Designing a minibinder against a Flavobacteriales acyltransferase

A tryptophan, with its broad indole ring, sits on a loop at our site on an acyltransferase from Flavobacteriales. Facing it is an 88-residue minibinder that meets the target with two helices. Every structure here is a model, and every verdict on binding is a computed prediction rather than a measurement.

Target sequence: MKTVLKALLGDLLYFLTKLVGYLYWNYKGVRITFSCQVAMKAKIAKGCVFTGNSIITEYAEIGAYTYGHNVNINNATLGSYCSLGPDVKIGLDEHPLDKESTHPHFYQKITQNRSIIQDHVWIGTNSVILCGVKIFEHSVIAAGAVVKHDVETRTIVGGVPAQFLKRI

Starting binder: SDRLLLASFRDERTHLEYRGDEAREMILAVLEAISEQRAGQAGDPVTRAFLEYSAEIQRMLREGASNEAVLATFDRAIARLRELLAAQ

Here is the predicted structure of the unmutated complex.
């Protein structure tokens, strides 16, 4: 009986936490669906839209009017007007797992190895952007790509690992 | 592989829907790049259908077809690729 009650109370707390995050972000002008898990400590500018089961951690910084569906964004800075296809994963290869992650030195180390995505970048379905990669403005990552190296402005890359395809 | 072609059409359709007229030039460039990369694989039915619809959409974009018309063509392309993928 008490074990079942503790489980129900834990589920209620989880639900309330999601409700608070949902209300918080929609109030801030960042549209998310209830299924998303978007940390309130994340830095997300107005006009963004995240749907499905998107996960955005406290380490993420995202500029205005960027959208995604089922995206997973961690150790990354994204610009404004980025278009993220379904199931895009950015900056996941480094993630703090314990209380050490709140230490200032560890936080500095994590942020120094961020993925940096500039404004107006398109990232296609199922693409993965590794930590430490810089993607310059107006670039396109084709669907299914794994980006391990910097991407120059106004280029299209694709494949595993991503390679140059075309200059726009 | 072949599912990535379907994903590419879905991605570009969504981009046109969200960004409208300002997306047209980049969509054209993306479709050109993927079509060039896949041109040697036209024997595969899914790739052949992709290349045919991609060429039609590229022509529509160059000729100034409306966003509604281009979206409708994307929808037909997506439906066709889904059908061919299901037959495999």
């Amino acid at each position: 009986m008490k074990t079942v009650l503790k489980a129900l109370l834990g589920d209620l707390l989880y639900f309330l936490t999601k409700l608070v995050g949902y209300l918080y972000w929609n109030y801030k002008g960042v549209r998310i669906t209830f299924s998303c898990q978007v940390a309130m400590k994340a830095k997300i500018a107005k006009g963004c839209v995240f749907t499905g089961n998107s996960i955005i951690t406290e380490y993420a910084e995202i500029g205005a009017y960027t959208y995604g569906h089922n995206v997973n964004i961690n150790n990354a800075t994204l610009g404004s007007y980025c278009s993220l296809g379904p199931d895009v994963k950015i900056g996941l290869d480094e993630h703090p797992l314990d209380k050490e992650s709140t230490h200032p030195h560890f936080y500095q180390k994590i942020t120094q190895n961020r993925s940096i995505i500039q404004d107006h970048v398109w990232i296609g379905t199922n693409s993965v952007i590794l930590c430490g990669v810089k993607i310059f403005e107006h670039s396109v990552i084709a669907a299914g790509a794994v980006v391990k190296h910097d991407v120059e402005t106004r280029t299209i890359v694709g494949g595993v690992p991503a390679q140059f395809l075309k200059r726009i | 592989s072949d599912r990535l072609l379907l994903a590419s059409f879905r991605d570009e359709r969504t981009h046109l829907e969200y960004r409208g007229d300002e997306a047209r030039e980049m969509i054209l460039a993306v479709l050109e790049a993927i079509s060039e990369q896949r041109a040697g694989q036209a024997g595969d039915p899914v790739t052949r259908a992709f290349l045919e619809y991609s060429a039609e959409i590229q022509r529509m974009l160059r000729e100034g077809a409306s966003n509604e018309a281009v979206l409708a063509t994307f929808d037909r392309a997506i439906a066709r690729l889904r059908e061919l993928l299901a037959a495999q």

At the outset, the binder's first helix lies against target Y67, W122, T125 and A143, while its second runs from W122 past V140 and I168 to K166. Edits always belong to the binder, and each design is built on and compared with the current lead.

1. Q: Does predicted binding rise after Y18→V with L28→Y? A: Yes, it rises, and this design becomes the current lead. In the first helix, the smaller valine still rests against target Y67. Position 28, in the second, has no lasting target contact either way. Elsewhere, binder L4 reaches target G144 and binder M26 reaches target I168. The fit may have shifted, but neither edit can be credited alone.

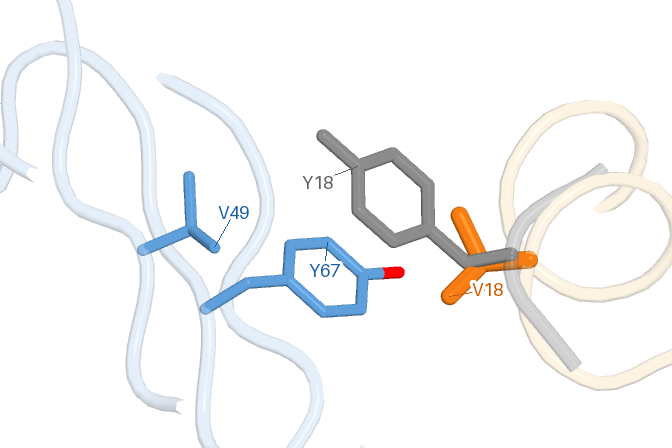
Y18→V beside target V49 and Y67, with the old side chain gray, the new one orange and target residues blue. Each close-up shows one of several predicted models, with close polar atoms joined by dashes; the text follows the consensus of the predictions, so the two can differ.

2. Q: How do A23→D and E36→M together change affinity? A: They probably lower it. Both lie in the second helix, where alanine lay against target W122 and glutamate formed a salt bridge with target K166. Neither replacement holds a contact. Other binder residues gain contacts with W122, but V18 and R19 let go of target Y67. Either edit could be responsible.

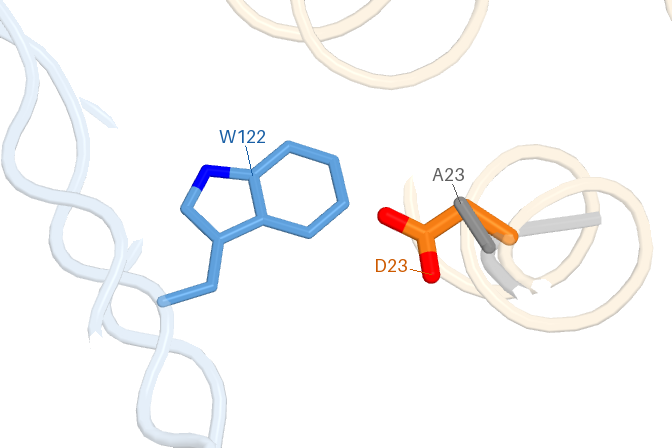
A23→D with target W122.

3. Q: Could you say whether E32→A is a favourable change? A: No, it is predicted to be strongly unfavourable. This second-helix glutamate lies along target K166 and pairs with its positive charge. Alanine has neither the reach nor the charge, and the model finds no convincing placement for the binder.

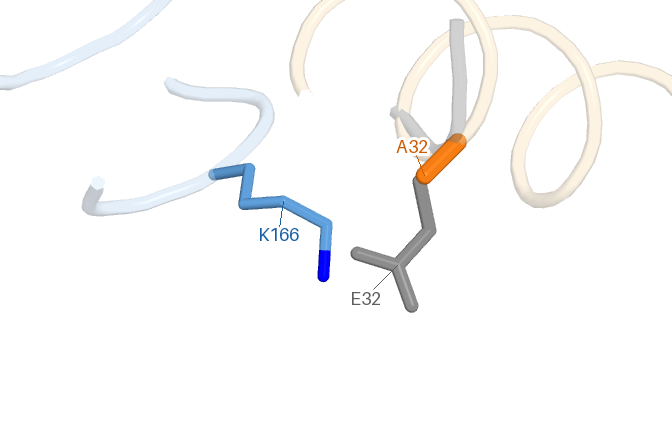
E32→A near target K166, overlaid on the earlier design's pose.

4. Q: Does E32→L make a better or a worse binder? A: A worse one, by prediction. Leucine still leans on target K166 but cannot form the salt bridge. Since it costs less than alanine, we can infer that both the packing and the charge contribute.

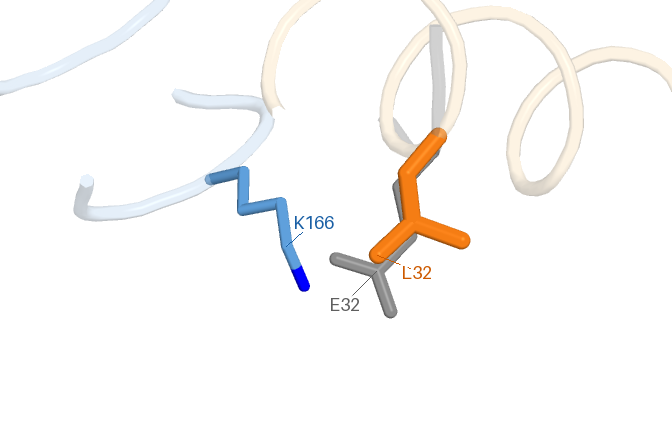
E32→L with target K166.

5. Q: Does modelled binding rise after A33→E? A: No, it falls sharply. The second-helix alanine sits against target I156 and K166, both on strands, and with glutamate no reliable arrangement emerges. A nearby lysine might seem to invite an acid, but this spot probably has too little room for a long, charged side chain.

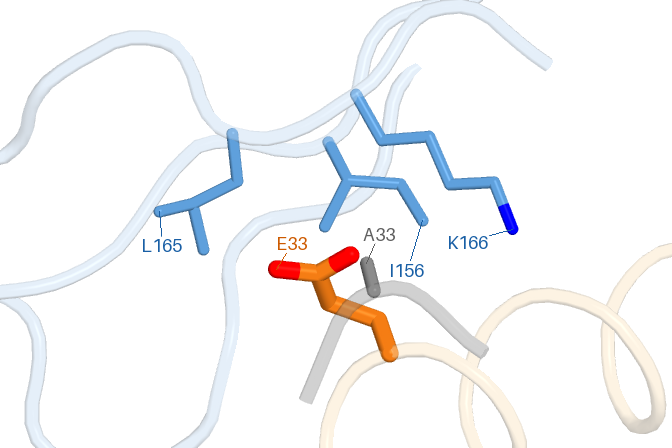
A33→E among target I156, L165 and K166.

6. Q: How does L4→F change affinity? A: It probably lowers it a great deal. Near the start of the first helix, leucine touches target A143 and G144, whereas phenylalanine keeps only A143. A rigid ring may fit poorly against this loop, though that contact change hardly explains so large a drop.

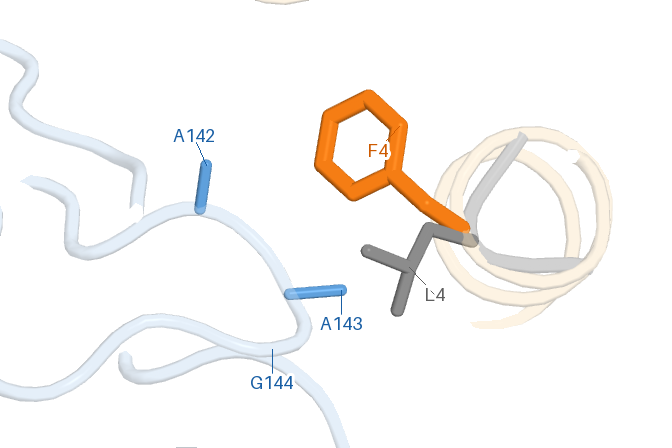
L4→F beside target A142, A143 and G144.

7. Q: Would you call R19→K favourable? A: It is predicted to be neutral, and is not kept. From the first helix, arginine hydrogen-bonds to target S83 and the backbone of Y65, Y81 and C82, and lies against Y67 and Y81. Lysine trades all of this for packing against target W122. Arginine's elaborate network may therefore be worth less than it looks.

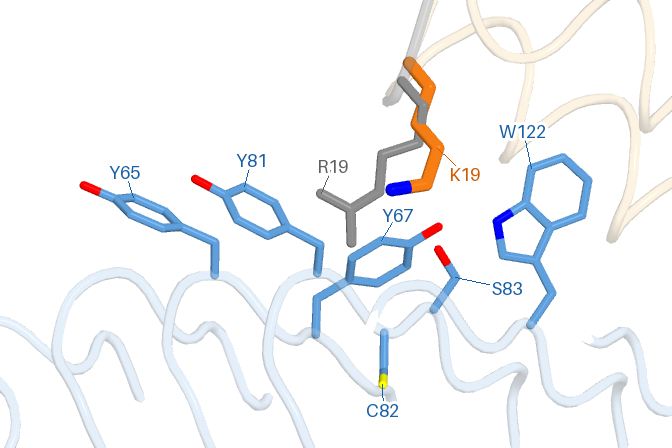
R19→K with target Y65, Y67, Y81, C82, S83 and W122.

8. Q: Is the binder better or worse with R19→H? A: Better, in the model, and this becomes the current lead. Of arginine's contacts, histidine retains only a hydrogen bond to target S83. Binder E12 and V30 now meet target W122, while binder A23 leaves it. Perhaps a compact, less flexible polar side chain lets the helices settle more comfortably around the tryptophan.

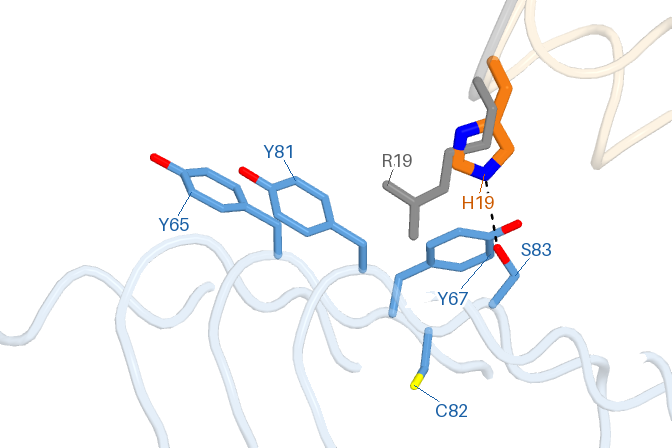
R19→H with target Y65, Y67, Y81, C82 and S83.

9. Q: Does computed binding rise after I34→Y? A: No, it falls. The second-helix isoleucine has no regular partner on the target, while tyrosine reaches target A142 and hydrogen-bonds to the backbone of A143. These gains do not explain the loss; accommodating the larger ring may cost more than they return.

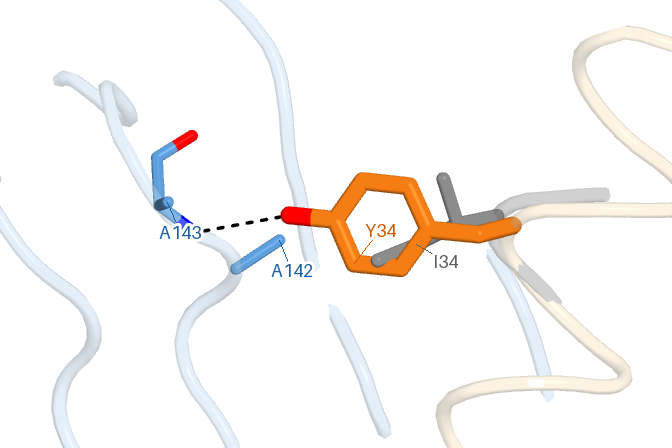
I34→Y near target A142 and A143.

10. Q: What does T14→D do to affinity? A: It probably raises it, and the design takes over as the current lead. The first-helix threonine only grazes target Y67, and aspartate makes no persistent contact at all. However, binder H19 gains a hydrogen bond to Y67. The benefit may be indirect, through better positioning of that histidine.

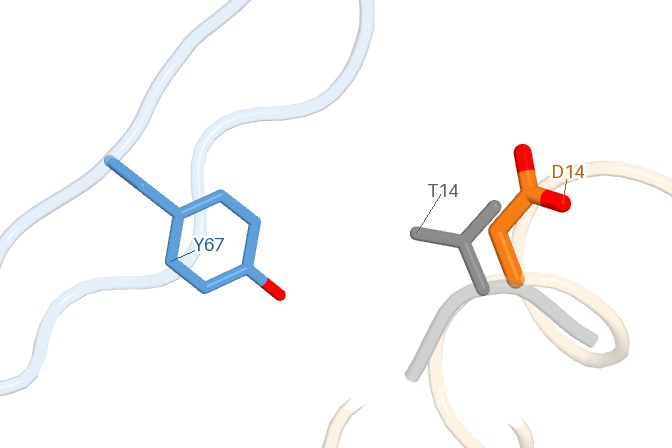
T14→D near target Y67.

11. Q: Is the pairing of D11→L and V18→E favourable? A: No, it is predicted to be highly unfavourable, and no dependable complex is found. In the first helix, aspartate had nestled against target G124 and T125, hydrogen-bonding to T125, including its backbone. Leucine's side chain cannot make such bonds. Meanwhile, glutamate puts a charge where valine met target Y67. Both are plausible causes, and this design cannot separate them.

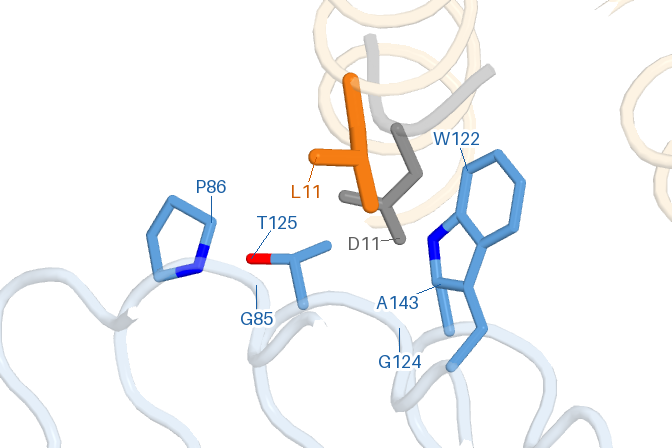
D11→L among target G85, P86, W122, G124, T125 and A143.

12. Q: Does V30→A give a better or a worse binder? A: A much worse one, the model predicts. In the second helix, valine fits against target W122 and V140. Alanine merely brushes target W122 and I156, and binder M26 also loses V140. Removing two methyl groups probably leaves a gap in this hydrophobic patch.

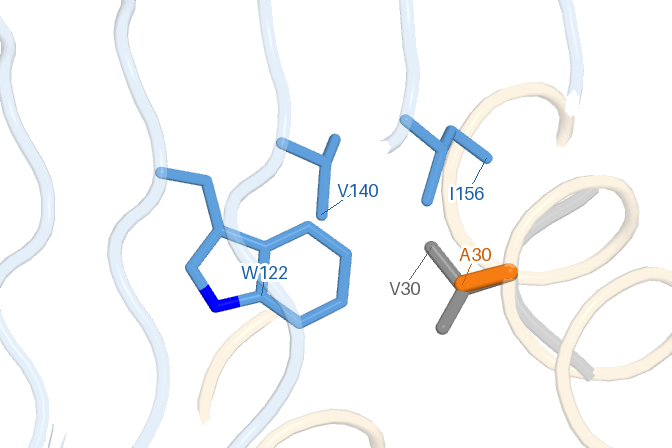
V30→A with target W122, V140 and I156.

13. Q: Does predicted binding rise after M26→Q? A: No, it stays about flat, so methionine remains. One turn from V30, it spans target W122, V140 and I168, while the more polar glutamine keeps only W122. Binder A33 and Q37 also lose target I156 and L165, respectively. The contacts alone do not explain why this costs so little.

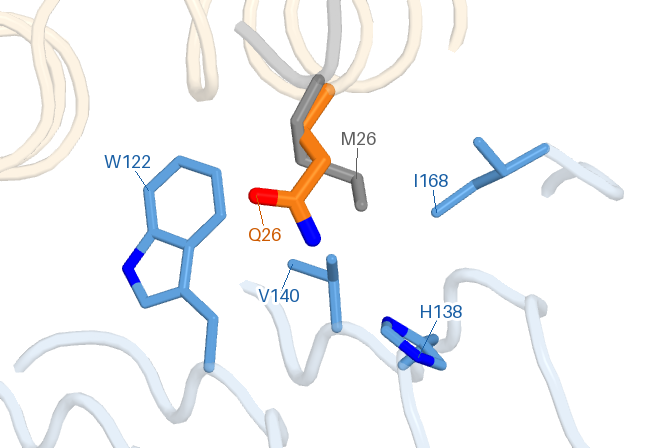
M26→Q with target W122, H138, V140 and I168.

14. Q: How does H15→M affect affinity? A: It probably lowers it. The first-helix histidine rests on target W122; methionine does too, and also touches target S83. The added contact brings no net gain, perhaps because a flat ring suits the indole better than a flexible chain does.

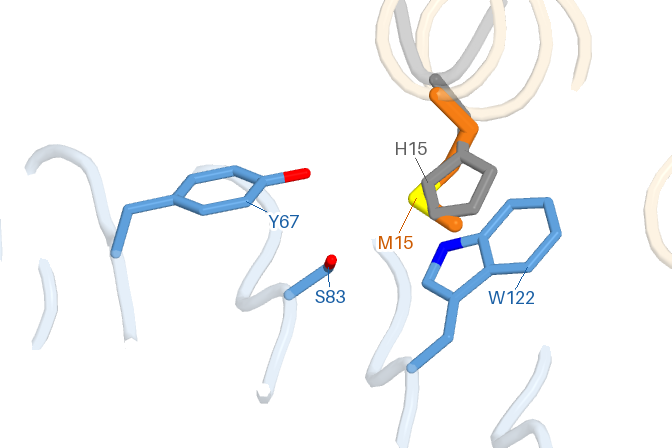
H15→M with target Y67, S83 and W122.

15. Q: Can you tell whether A7→L is favourable? A: It is expected to be neither helpful nor harmful, and alanine stays. Both side chains meet target T125 from the first helix. There seems to be room for leucine, but its extra bulk finds no new partner.

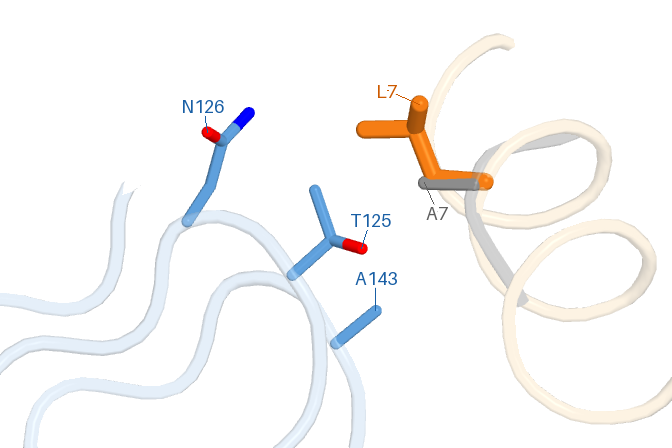
A7→L beside target T125, N126 and A143.

16. Q: Does H19→Q leave us a better or a worse binder? A: A far worse one, by prediction. Histidine hydrogen-bonds to target Y67 and S83, whereas glutamine only skims S83. A new contact between binder V30 and target I156 does not compensate. Given the arginine and lysine results too, polarity alone seems insufficient here; histidine's ring may hold its bonding atoms at just the useful angles.

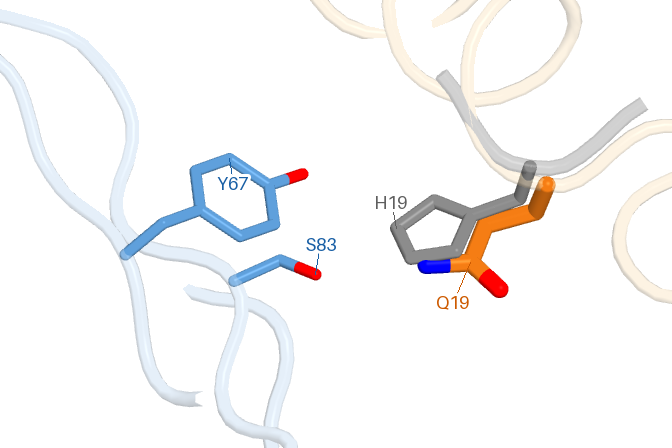
H19→Q with target Y67 and S83.

17. Q: Does modelled binding rise after E17→R with Q41→R? A: No, it stays roughly level, and neither edit is kept. Position 17 is in the first helix and position 41 in a loop. Neither engages the target before or after, so the added positive charge has no evident partner.

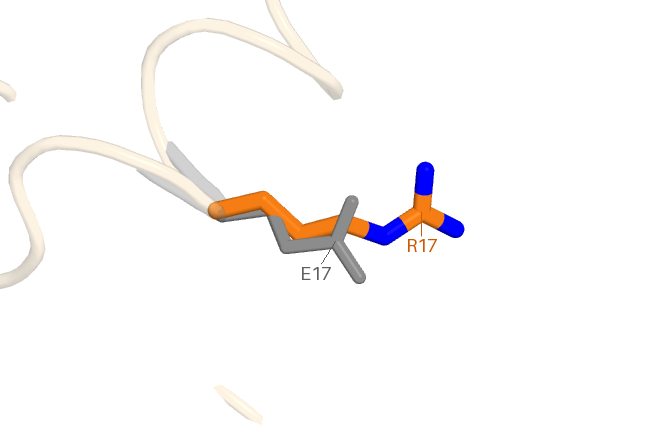
E17→R, with no target residue close enough to be drawn.

18. Q: How does V18→P change affinity? A: It probably lowers it. Proline gives up the contact with target Y67 that both tyrosine and valine make, and binder A33 loses target I156. Lacking a backbone amide hydrogen, proline may also distort the first helix.

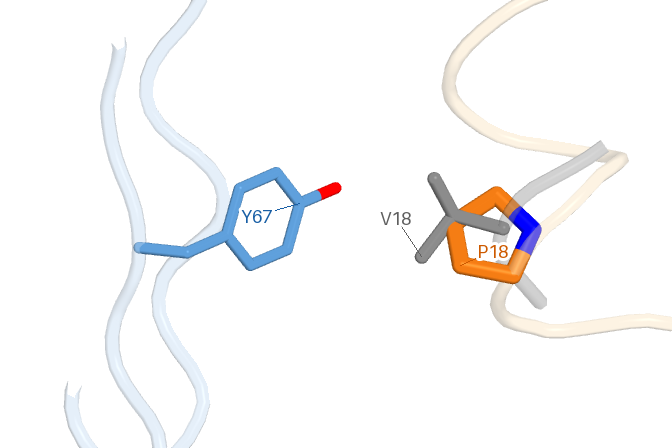
V18→P near target Y67.

The best design is therefore the tenth, carrying T14→D, Y18→V, R19→H and L28→Y. It is predicted to bind far better than the starting design, and its interface is modelled with confidence.

Final binder: SDRLLLASFRDERDHLEVHGDEAREMIYAVLEAISEQRAGQAGDPVTRAFLEYSAEIQRMLREGASNEAVLATFDRAIARLRELLAAQ

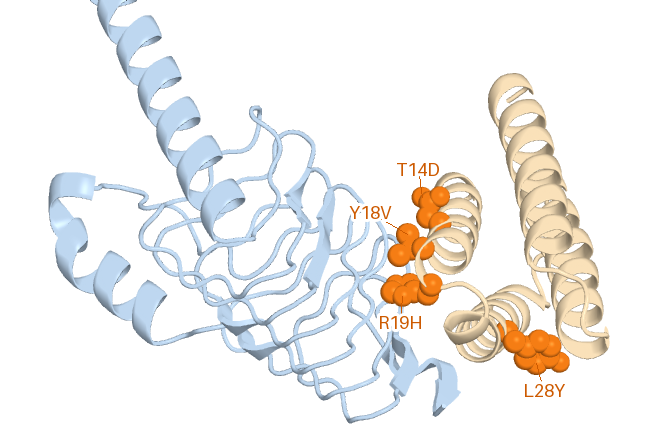
The final complex, with the target pale blue, the binder pale orange and side chains that differ from the start as orange spheres.

What, then, does this target want? The predictions favor a snug, largely hydrophobic cover over its W122 and V140, supplied by binder H15, M26, I27 and V30. Valine's bulk at 30 matters and histidine is preferred to methionine at 15, while 26 tolerates glutamine. At target K166, they favor glutamate at binder position 32 beside a small alanine at 33.

Along the first helix, they favor histidine at 19 bonding to target Y67 and S83, apparently helped by aspartate at 14, and a side chain such as valine at 18 to rest on Y67. Binder D11 supplies hydrogen bonds to target T125 and is prudent to keep, although it is never edited alone.

The predictions argue against aromatic bulk at binder positions 4 and 34, a long charged residue at 33, removing the acid at 32, shrinking 30, glutamine at 19 and proline at 18. They favor a well-fitted side chain over one that simply touches more of the target.